# Side-chain replacements in a nanobody against an L1 element protein

The surface covered by the nanobody was a patch of two helices and their neighbouring loops on the L1 transposable element RRM domain-containing protein from Clupeocephala. It mixed nonpolar side chains with charges of both signs. All structures and binding outcomes described here were computed, and none was measured.

Target sequence: MTDHDYNLKVLREACDDSDIEDMEADNSKGHNINWDHTPTKGPNPKKSKVHGETQMAEDSSSTILQAIQVLSGKMDEQTELLKKFEKRIEANTEGAKENKKDISALQKKFDDLLKDNTLLRKSGEEQARYKRRWNLRMNGLPEKEGENTREVVIGILTRVVPLSVEKLRDSVDTVHRLGMKGNAATSNNTPRSIIIQFGMRTVRDEIWKKSKDARVCIEMHIRFKEDFSKEDREARSKLWPLVQEARRKGKRAFLKEGFALIDNKRVDPE

Starting nanobody: EVQLVESGGGVVQPGGSLRLSCVASRITFNFYFMAWYRQTPGNQRDWLATIPSDGNFFYADSVKGRFTVSRDNAKNTVYLQMNSLRPEDTALYYCRDLIFDYWGQGTLVTVSS

Structure prediction before any mutation:
């Protein structure tokens, strides 16, 4: 049994007990009210000469009149109870109308928050993509305890592009290994990737283009890759077959971070 | 300043073996990625093997199975063991620091009948 089920029981009990208690109080009061105010008069129905029959008939009439008076009193009690029920129903109806109004207002606020949340998520994703465009990943560089990763990477970069060490130092912002250090010191473990953040996009783009043919990459068994988020890598994997098919059909097709362009039309994953 | 000194070159008969050494001295670098190259007259230097500090050595296809490399980090030395030598292996052999692009002076290996 869940916490929600328990809460429903508690709420139902509080409402029902209150309603029942009000009805019982009204009944108690009605039992003591005298029906004597109700006229019992009508034409005397009997002028019988038989004295005994007349007395028996009057005694029976008196008993019936008492019964009618008691019934009339009980009818008045029921009428008062019905008036109380009517009043309580009207109050509940007004409460339900207010609740409906409040629910509608909350639904509108919820829809507005969902819209804002969606816009903020999209903006954050695009800012992250923009920031990653200044990055490259470098795979395959063995890890060494106490390494100066930044200086090693800059040294490698001077062999990829014909830029001075000074220019590259100014163009490379930060360099770091991805993920947590592990027991990756064995010869069979894959080294952690290195993220290179550039301050100059033109330098990043030149390195990306020239790294594919650079002899240093062959000699050191290293590779440069673009830096994509996990979500964008998944999207690119789904979209790549579509881009390939479009290219086979002679269309202009390009794969972007999280979408494709086929004949200048945006294609999103599923 | 870093100085790389190759040694062990000489004249050897075809089918013979030779072991080259490269000692790094006056080191401010970390002896991280070392490599062996060779150069024949009139040609560019050819990459032979790479000796990373983690022990996962790489070889050019032209020398796989005949040449092996090793390193001794305590001595800042890398070695090139050349077996089954052929006349076309005659060259000037260089060691190189791949990270900071320092070269040794070279040691001559001549394979002649």
């Amino acid at each position: 049994m869940t916490d929600h089920d328990y809460n429903l029981k508690v709420l139902r009990e509080a409402c029902d007990d209150s309603d029942i208690e009000d009805m019982e109080a009204d009944n108690s009061k009605g039992h003591n009210i005298n029906w004597d105010h109700t006229p019992t008069k009508g034409p005397n129905p009997k002028k019988s000469k038989v004295h005994g029959e007349t007395q028996m008939a009057e005694d029976s009439s008196s008993t019936i009149l008492q019964a009618i008076q008691v019934l009339s009193g009980k009818m008045d009690e029921q009428t008062e109870l019905l008036k109380k029920f009517e009043k309580r129903i009207e109050a509940n109806t007004e409460g339900a109308k207010e609740n409906k109004k409040d629910i509608s207002a909350l639904q509108k606020k919820f829809d507005d928050l969902l819209k804002d949340n969606t816009l903020l998520r999209k903006s954050g994703e695009e800012q992250a993509r923009y920031k990653r465009r200044w990055n490259l990943r470098m795979n395959g560089l063995p890890e060494k305890e106490g390494e100066n990763t930044r200086e090693v990477v800059i040294g490698i970069l001077t062999r990829v592009v014909p830029l001075s060490v000074e220019k590259l130092r100014d163009s490379v912002d930060t360099v770091h290994r991805l993920g947590m250090k592990g027991n990756a010191a064995t010869s069979n473990n894959t080294p952690r990737s290195i993220i290179i953040q550039f301050g100059m996009r033109t330098v990043r783009d030149e390195i990306w283009k020239k790294s594919k043919d650079a002899r240093v990459c062959i000699e050191m068994h290293i590779r440069f890759k673009e830096d994509f988020s996990k979500e964008d890598r998944e999207a690119r994997s789904k979209l790549w077959p579509l881009v390939q098919e479009a290219r086979r059909k002679g269309k202009r097709a390009f794969l972007k971070e999280g979408f494709a362009l086929i004949d200048n039309k945006r294609v999103d994953p599923e | 300043e870093v100085q790389l000194v190759e040694s062990g070159g000489g004249v050897v008969q075809p089918g013979g073996s030779l072991r080259l050494s490269c000692v790094a001295s006056r080191i401010t670098f970390n002896f991280y990625f070392m490599a062996w190259y060779r150069q024949t007259p009139g040609n560019q230097r050819d990459w032979l093997a790479t000796i990373p500090s983690d022990g996962n050595f790489f070889y050019a296809d032209s020398v796989k199975g005949r040449f092996t490399v090793s390193r001794d980090n305590a001595k800042n030395t890398v070695y090139l063991q050349m077996n089954s030598l052929r006349p076309e292996d005659t060259a000037l052999y260089y060691c190189r620091d791949l990270i900071f692009d320092y070269w040794g002076q070279g040691t001559l290996v001549t394979v002649s009948s």

Residues are numbered sequentially along each chain, not by an antibody scheme. In the starting model, CDR1 lay against the target loop from Leu141 to Glu147, while CDR3 reached Val152, Ile156, Arg159 and Met220. Framework, CDR2 and CDR3 residues converged on the target's Glu219. Each design was compared with the baseline, the best design up to that point.

## L98Y

Replacing Leu98 in CDR3 with tyrosine was predicted to impair binding severely. The leucine had rested against the target's Met220, with its backbone hydrogen-bonded to Arg159. The variant could not be placed reliably on the target, perhaps because the rigid ring needed more room than was available. Leu98 was retained.

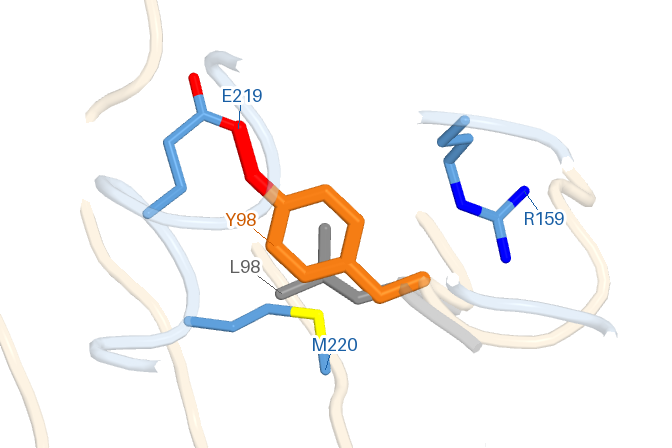
L98Y beside Arg159, Glu219 and Met220, with the old side chain gray, the new one orange and the target's residues blue. Throughout, dashed lines are the polar contacts of just the one model drawn; the text goes by what most predictions agree on, which may be fewer bonds.

## T50H

Histidine in place of Thr50 in CDR2 brought a large predicted loss. Threonine had formed a hydrogen bond to the backbone of the target's Glu219, and no dependable complex emerged after its replacement. Histidine can also form hydrogen bonds, but its larger ring probably could not reproduce the geometry. The baseline was unchanged.

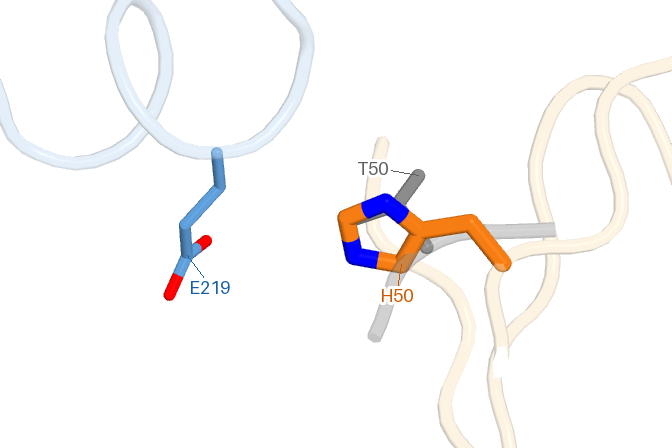
T50H with the target's Glu219.

## L98I

Isoleucine at CDR3 position 98 was predicted to improve binding. It preserved the contact with the target's Met220, although the backbone hydrogen bond to Arg159 disappeared. Nearby, the binder's Asp101 gained a salt bridge to Arg159, and its Ile99 lost touch with the target's Ile156. Isoleucine matches leucine in size but branches closer to the backbone, which may have settled the loop differently. This design became the baseline.

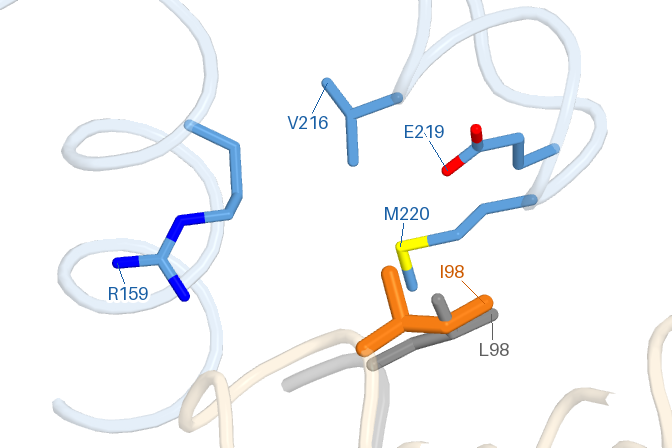
L98I among target residues Arg159, Val216, Glu219 and Met220.

## P52N

Predicted affinity increased when Pro52 in CDR2 became asparagine. Proline had only grazed the target's Pro142, whereas asparagine lay against it. The binder's Phe31 also gained a backbone hydrogen bond to the target's Lys144, and Ile99 recovered its contact with the target's Ile156. Releasing proline's constraint on the backbone may have allowed a closer fit. P52N joined L98I in the baseline.

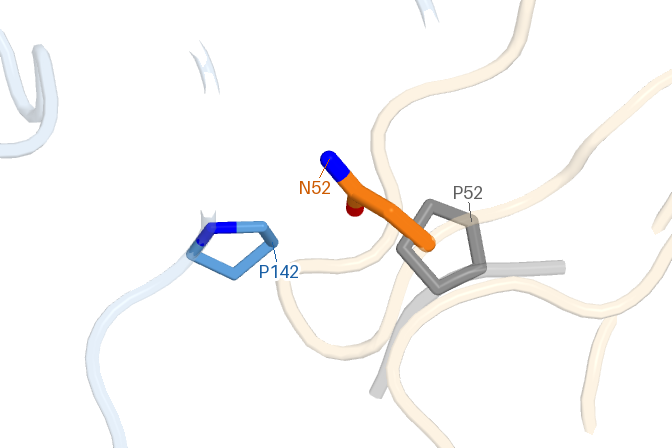
P52N next to the target's Pro142.

## Y32R

Exchanging Tyr32 in CDR1 for arginine was predicted to be strongly deleterious. Tyrosine had contacted the target's Leu141, Pro142, Lys144 and Val152 and hydrogen-bonded to Glu147. Arginine might in principle pair with that glutamate, but the model found no convincing binding arrangement. A flexible, charged chain was probably a poor substitute for the broad ring, and Tyr32 stayed.

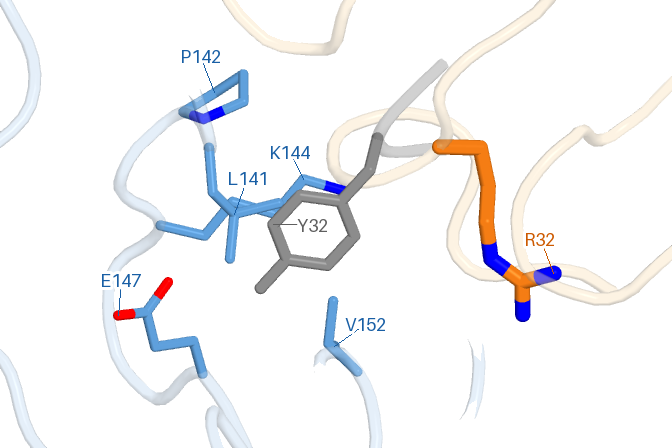
Y32R laid onto the earlier design's pose, with target residues Leu141, Pro142, Lys144, Glu147 and Val152.

## R96E

Reversing the charge of Arg96 in CDR3 with glutamate gave a design far inferior by the score. Arginine had formed a salt bridge to the target's Glu219 while sitting near the like-charged Arg159. Glutamate paired with Arg159 instead, and that target residue lost both its hydrogen bond to the binder's Ile99 backbone and its contact with Asp101. Relieving the repulsion apparently did not repay these losses, so Arg96 was kept.

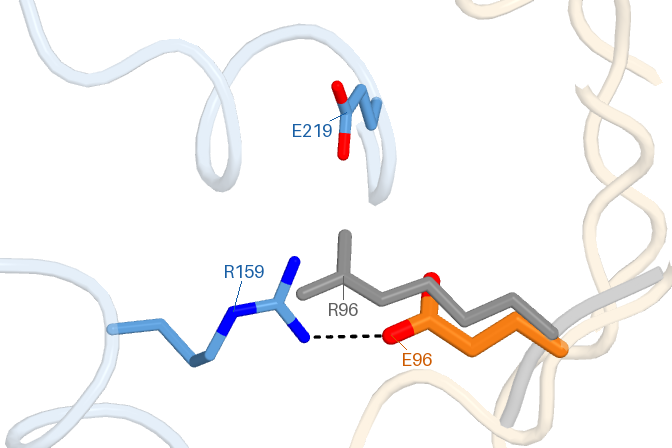
R96E with the target's Arg159 and Glu219.

## T50E

With glutamate replacing Thr50 in CDR2, predicted affinity decreased sharply. In this baseline, threonine both touched the target's Glu219 and hydrogen-bonded to its backbone. The variant's placement was uncertain. Repulsion between the glutamates was plausible, but the similar result with histidine suggested that the position also needed a small side chain. The replacement was dropped.

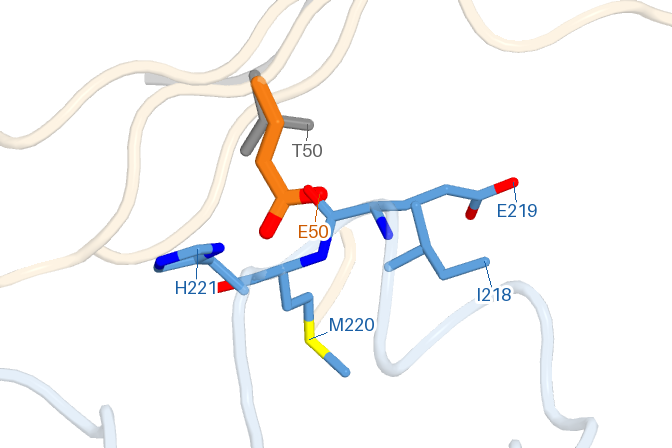
T50E superimposed on the earlier design's pose, with target residues Ile218, Glu219, Met220 and His221.

## F33V

A large predicted loss followed the replacement of Phe33 in CDR1 by valine. The ring had spanned the target's Leu141, Pro142 and Met220, but valine no longer reached Leu141. The binder's Thr50, Asp54 and Ile99 also lost packing against the target's Glu219, Pro142 and Ile156, respectively. Underfilling this nonpolar site seemed to loosen the wider interface, and Phe33 remained.

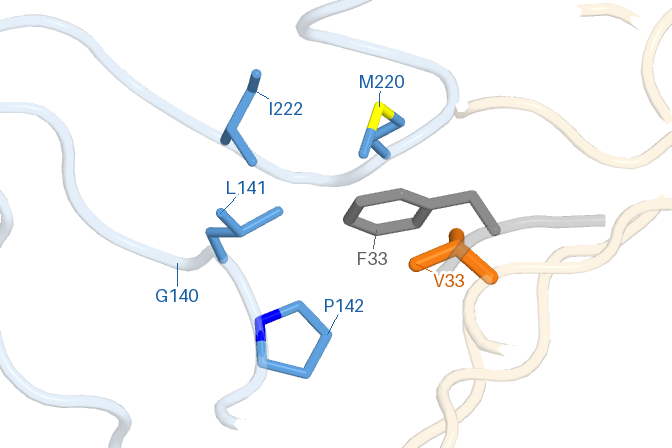
F33V near target residues Leu141, Pro142, Met220 and Ile222.

## I98F

Phenylalanine in place of Ile98 in CDR3 was predicted to impair binding greatly. By this stage, isoleucine nestled against the target's Glu219 and Met220, and its backbone bonded to Arg159. Like tyrosine, phenylalanine yielded no trustworthy complex, which pointed to aromatic bulk rather than the hydroxyl as the shared difficulty. The baseline kept Ile98.

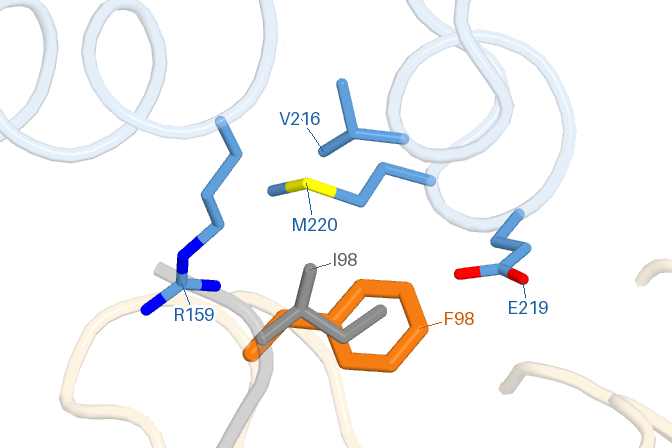
I98F with target residues Arg159, Val216, Glu219 and Met220.

## F100G

Reducing Phe100 in CDR3 to glycine was predicted to be beneficial. Both residues merely brushed the target's Arg159, so the contacts did not explain the result. Glycine may have eased the conformation of the loop. The baseline became P52N/L98I/F100G.

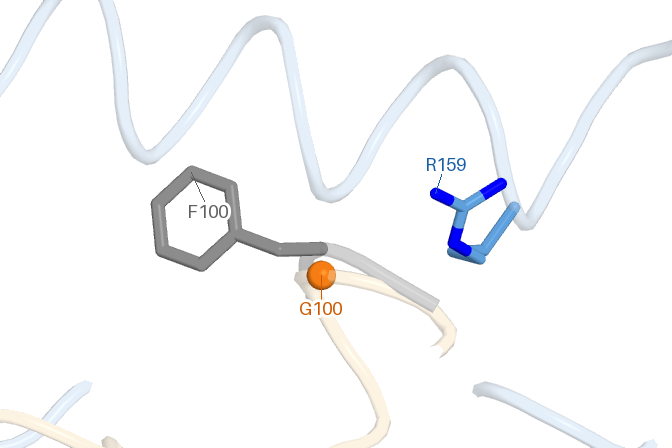
F100G beside the target's Arg159.

## F33W

Tryptophan at CDR1 position 33 caused a steep decrease in predicted affinity. Phe33 had fitted among the target's Leu141, Pro142, Met220 and Ile222, whereas the variant had no well-defined position on the target. Together with the valine result, this suggested a site closely matched to the size of phenylalanine. The baseline stood.

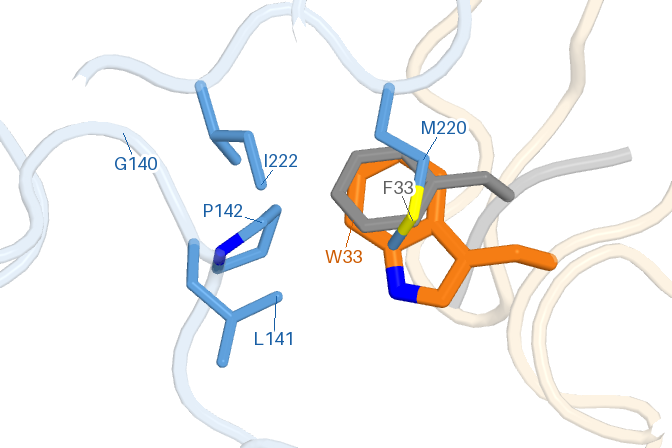
F33W among target residues Leu141, Pro142, Met220 and Ile222.

## F31E

Changing Phe31 in CDR1 to glutamate was predicted to be roughly neutral. Its backbone hydrogen bond to the target's Lys144 gave way to a marginal contact, with no salt bridge despite the opposite charges. Elsewhere, the binder's Asp101 gained a salt bridge to the target's Arg159, possibly in compensation. F31E was not carried forward.

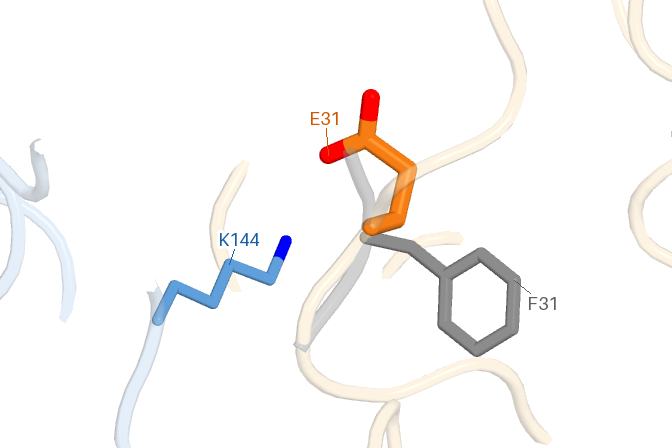
F31E next to the target's Lys144.

## S53Q

The design with glutamine for Ser53 in CDR2 was much inferior by the score. Serine had only skimmed the target's Pro142 and Lys144, while glutamine pressed against Lys144. In CDR3, Ile99 gained contact with the target's Met220, and Asp101 a salt bridge to its Arg159. However, the binder's Phe31 lost its backbone bond to Lys144, and Tyr32 parted from the target's Leu141 and Pro142. The longer side chain probably disturbed CDR1 at a cost exceeding the gains. Ser53 was retained.

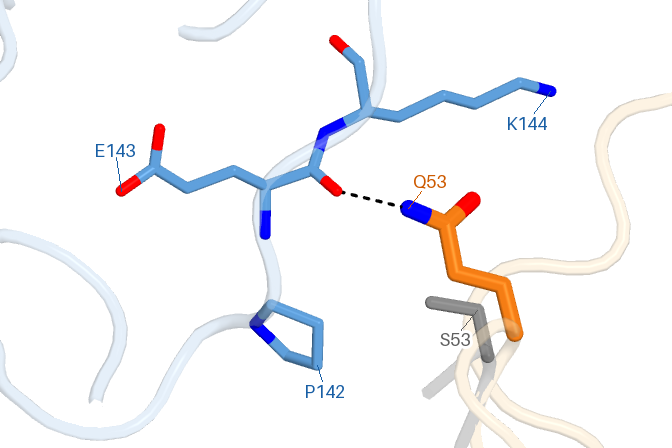
S53Q with target residues Pro142, Glu143 and Lys144.

## N52R

Arginine in place of Asn52 in CDR2 left predicted affinity about the same. It maintained contact with the target's Pro142 and added a hydrogen bond to the backbone of Gly140. Meanwhile, the binder's Asn30 and Phe31 lost their backbone bonds to the target's Lys144. These changes appeared to cancel, and Asn52 stayed.

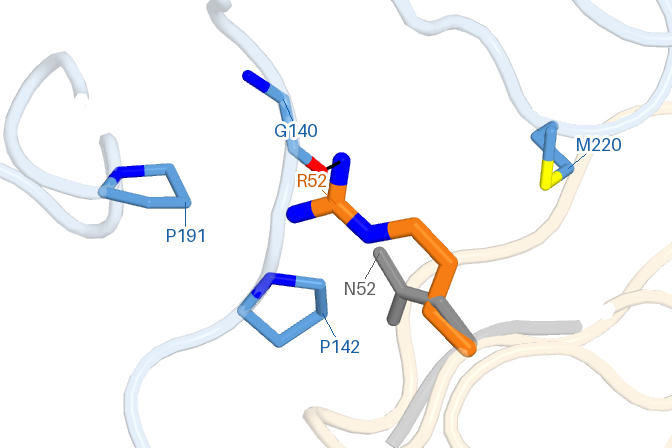
N52R with target residues Gly140, Pro142, Pro191 and Met220.

## P52N/L98I/F100G

The best design overall carried P52N/L98I/F100G. It showed a large predicted gain over the starting nanobody, and its interface was modelled with confidence.

Final nanobody: EVQLVESGGGVVQPGGSLRLSCVASRITFNFYFMAWYRQTPGNQRDWLATINSDGNFFYADSVKGRFTVSRDNAKNTVYLQMNSLRPEDTALYYCRDIIGDYWGQGTLVTVSS

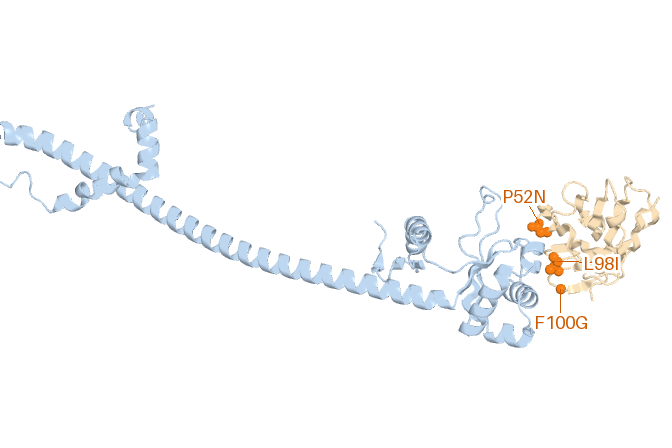
The whole final complex, with the target pale blue, the binder pale orange and the side chains changed by P52N/L98I/F100G as orange spheres.

The predictions favored a binder with Tyr32 and Phe33 covering the nonpolar surface around the target's Leu141 and Pro142, and with the CDR1 backbone bonded to Lys144. Around the target's Glu219, they favored a small hydrogen-bonding Thr50 and a positive Arg96, accompanied by the untested framework residues Tyr37 and Trp47. Beside the target's Met220, binder position 98 was best served by aliphatic isoleucine. Asparagine or arginine suited position 52, serine position 53, and glycine position 100.

The same predictions argued against aromatic rings at binder position 98, larger side chains at 50 and 53, arginine at 32, a negative charge at 96, and either shrinking or enlarging Phe33.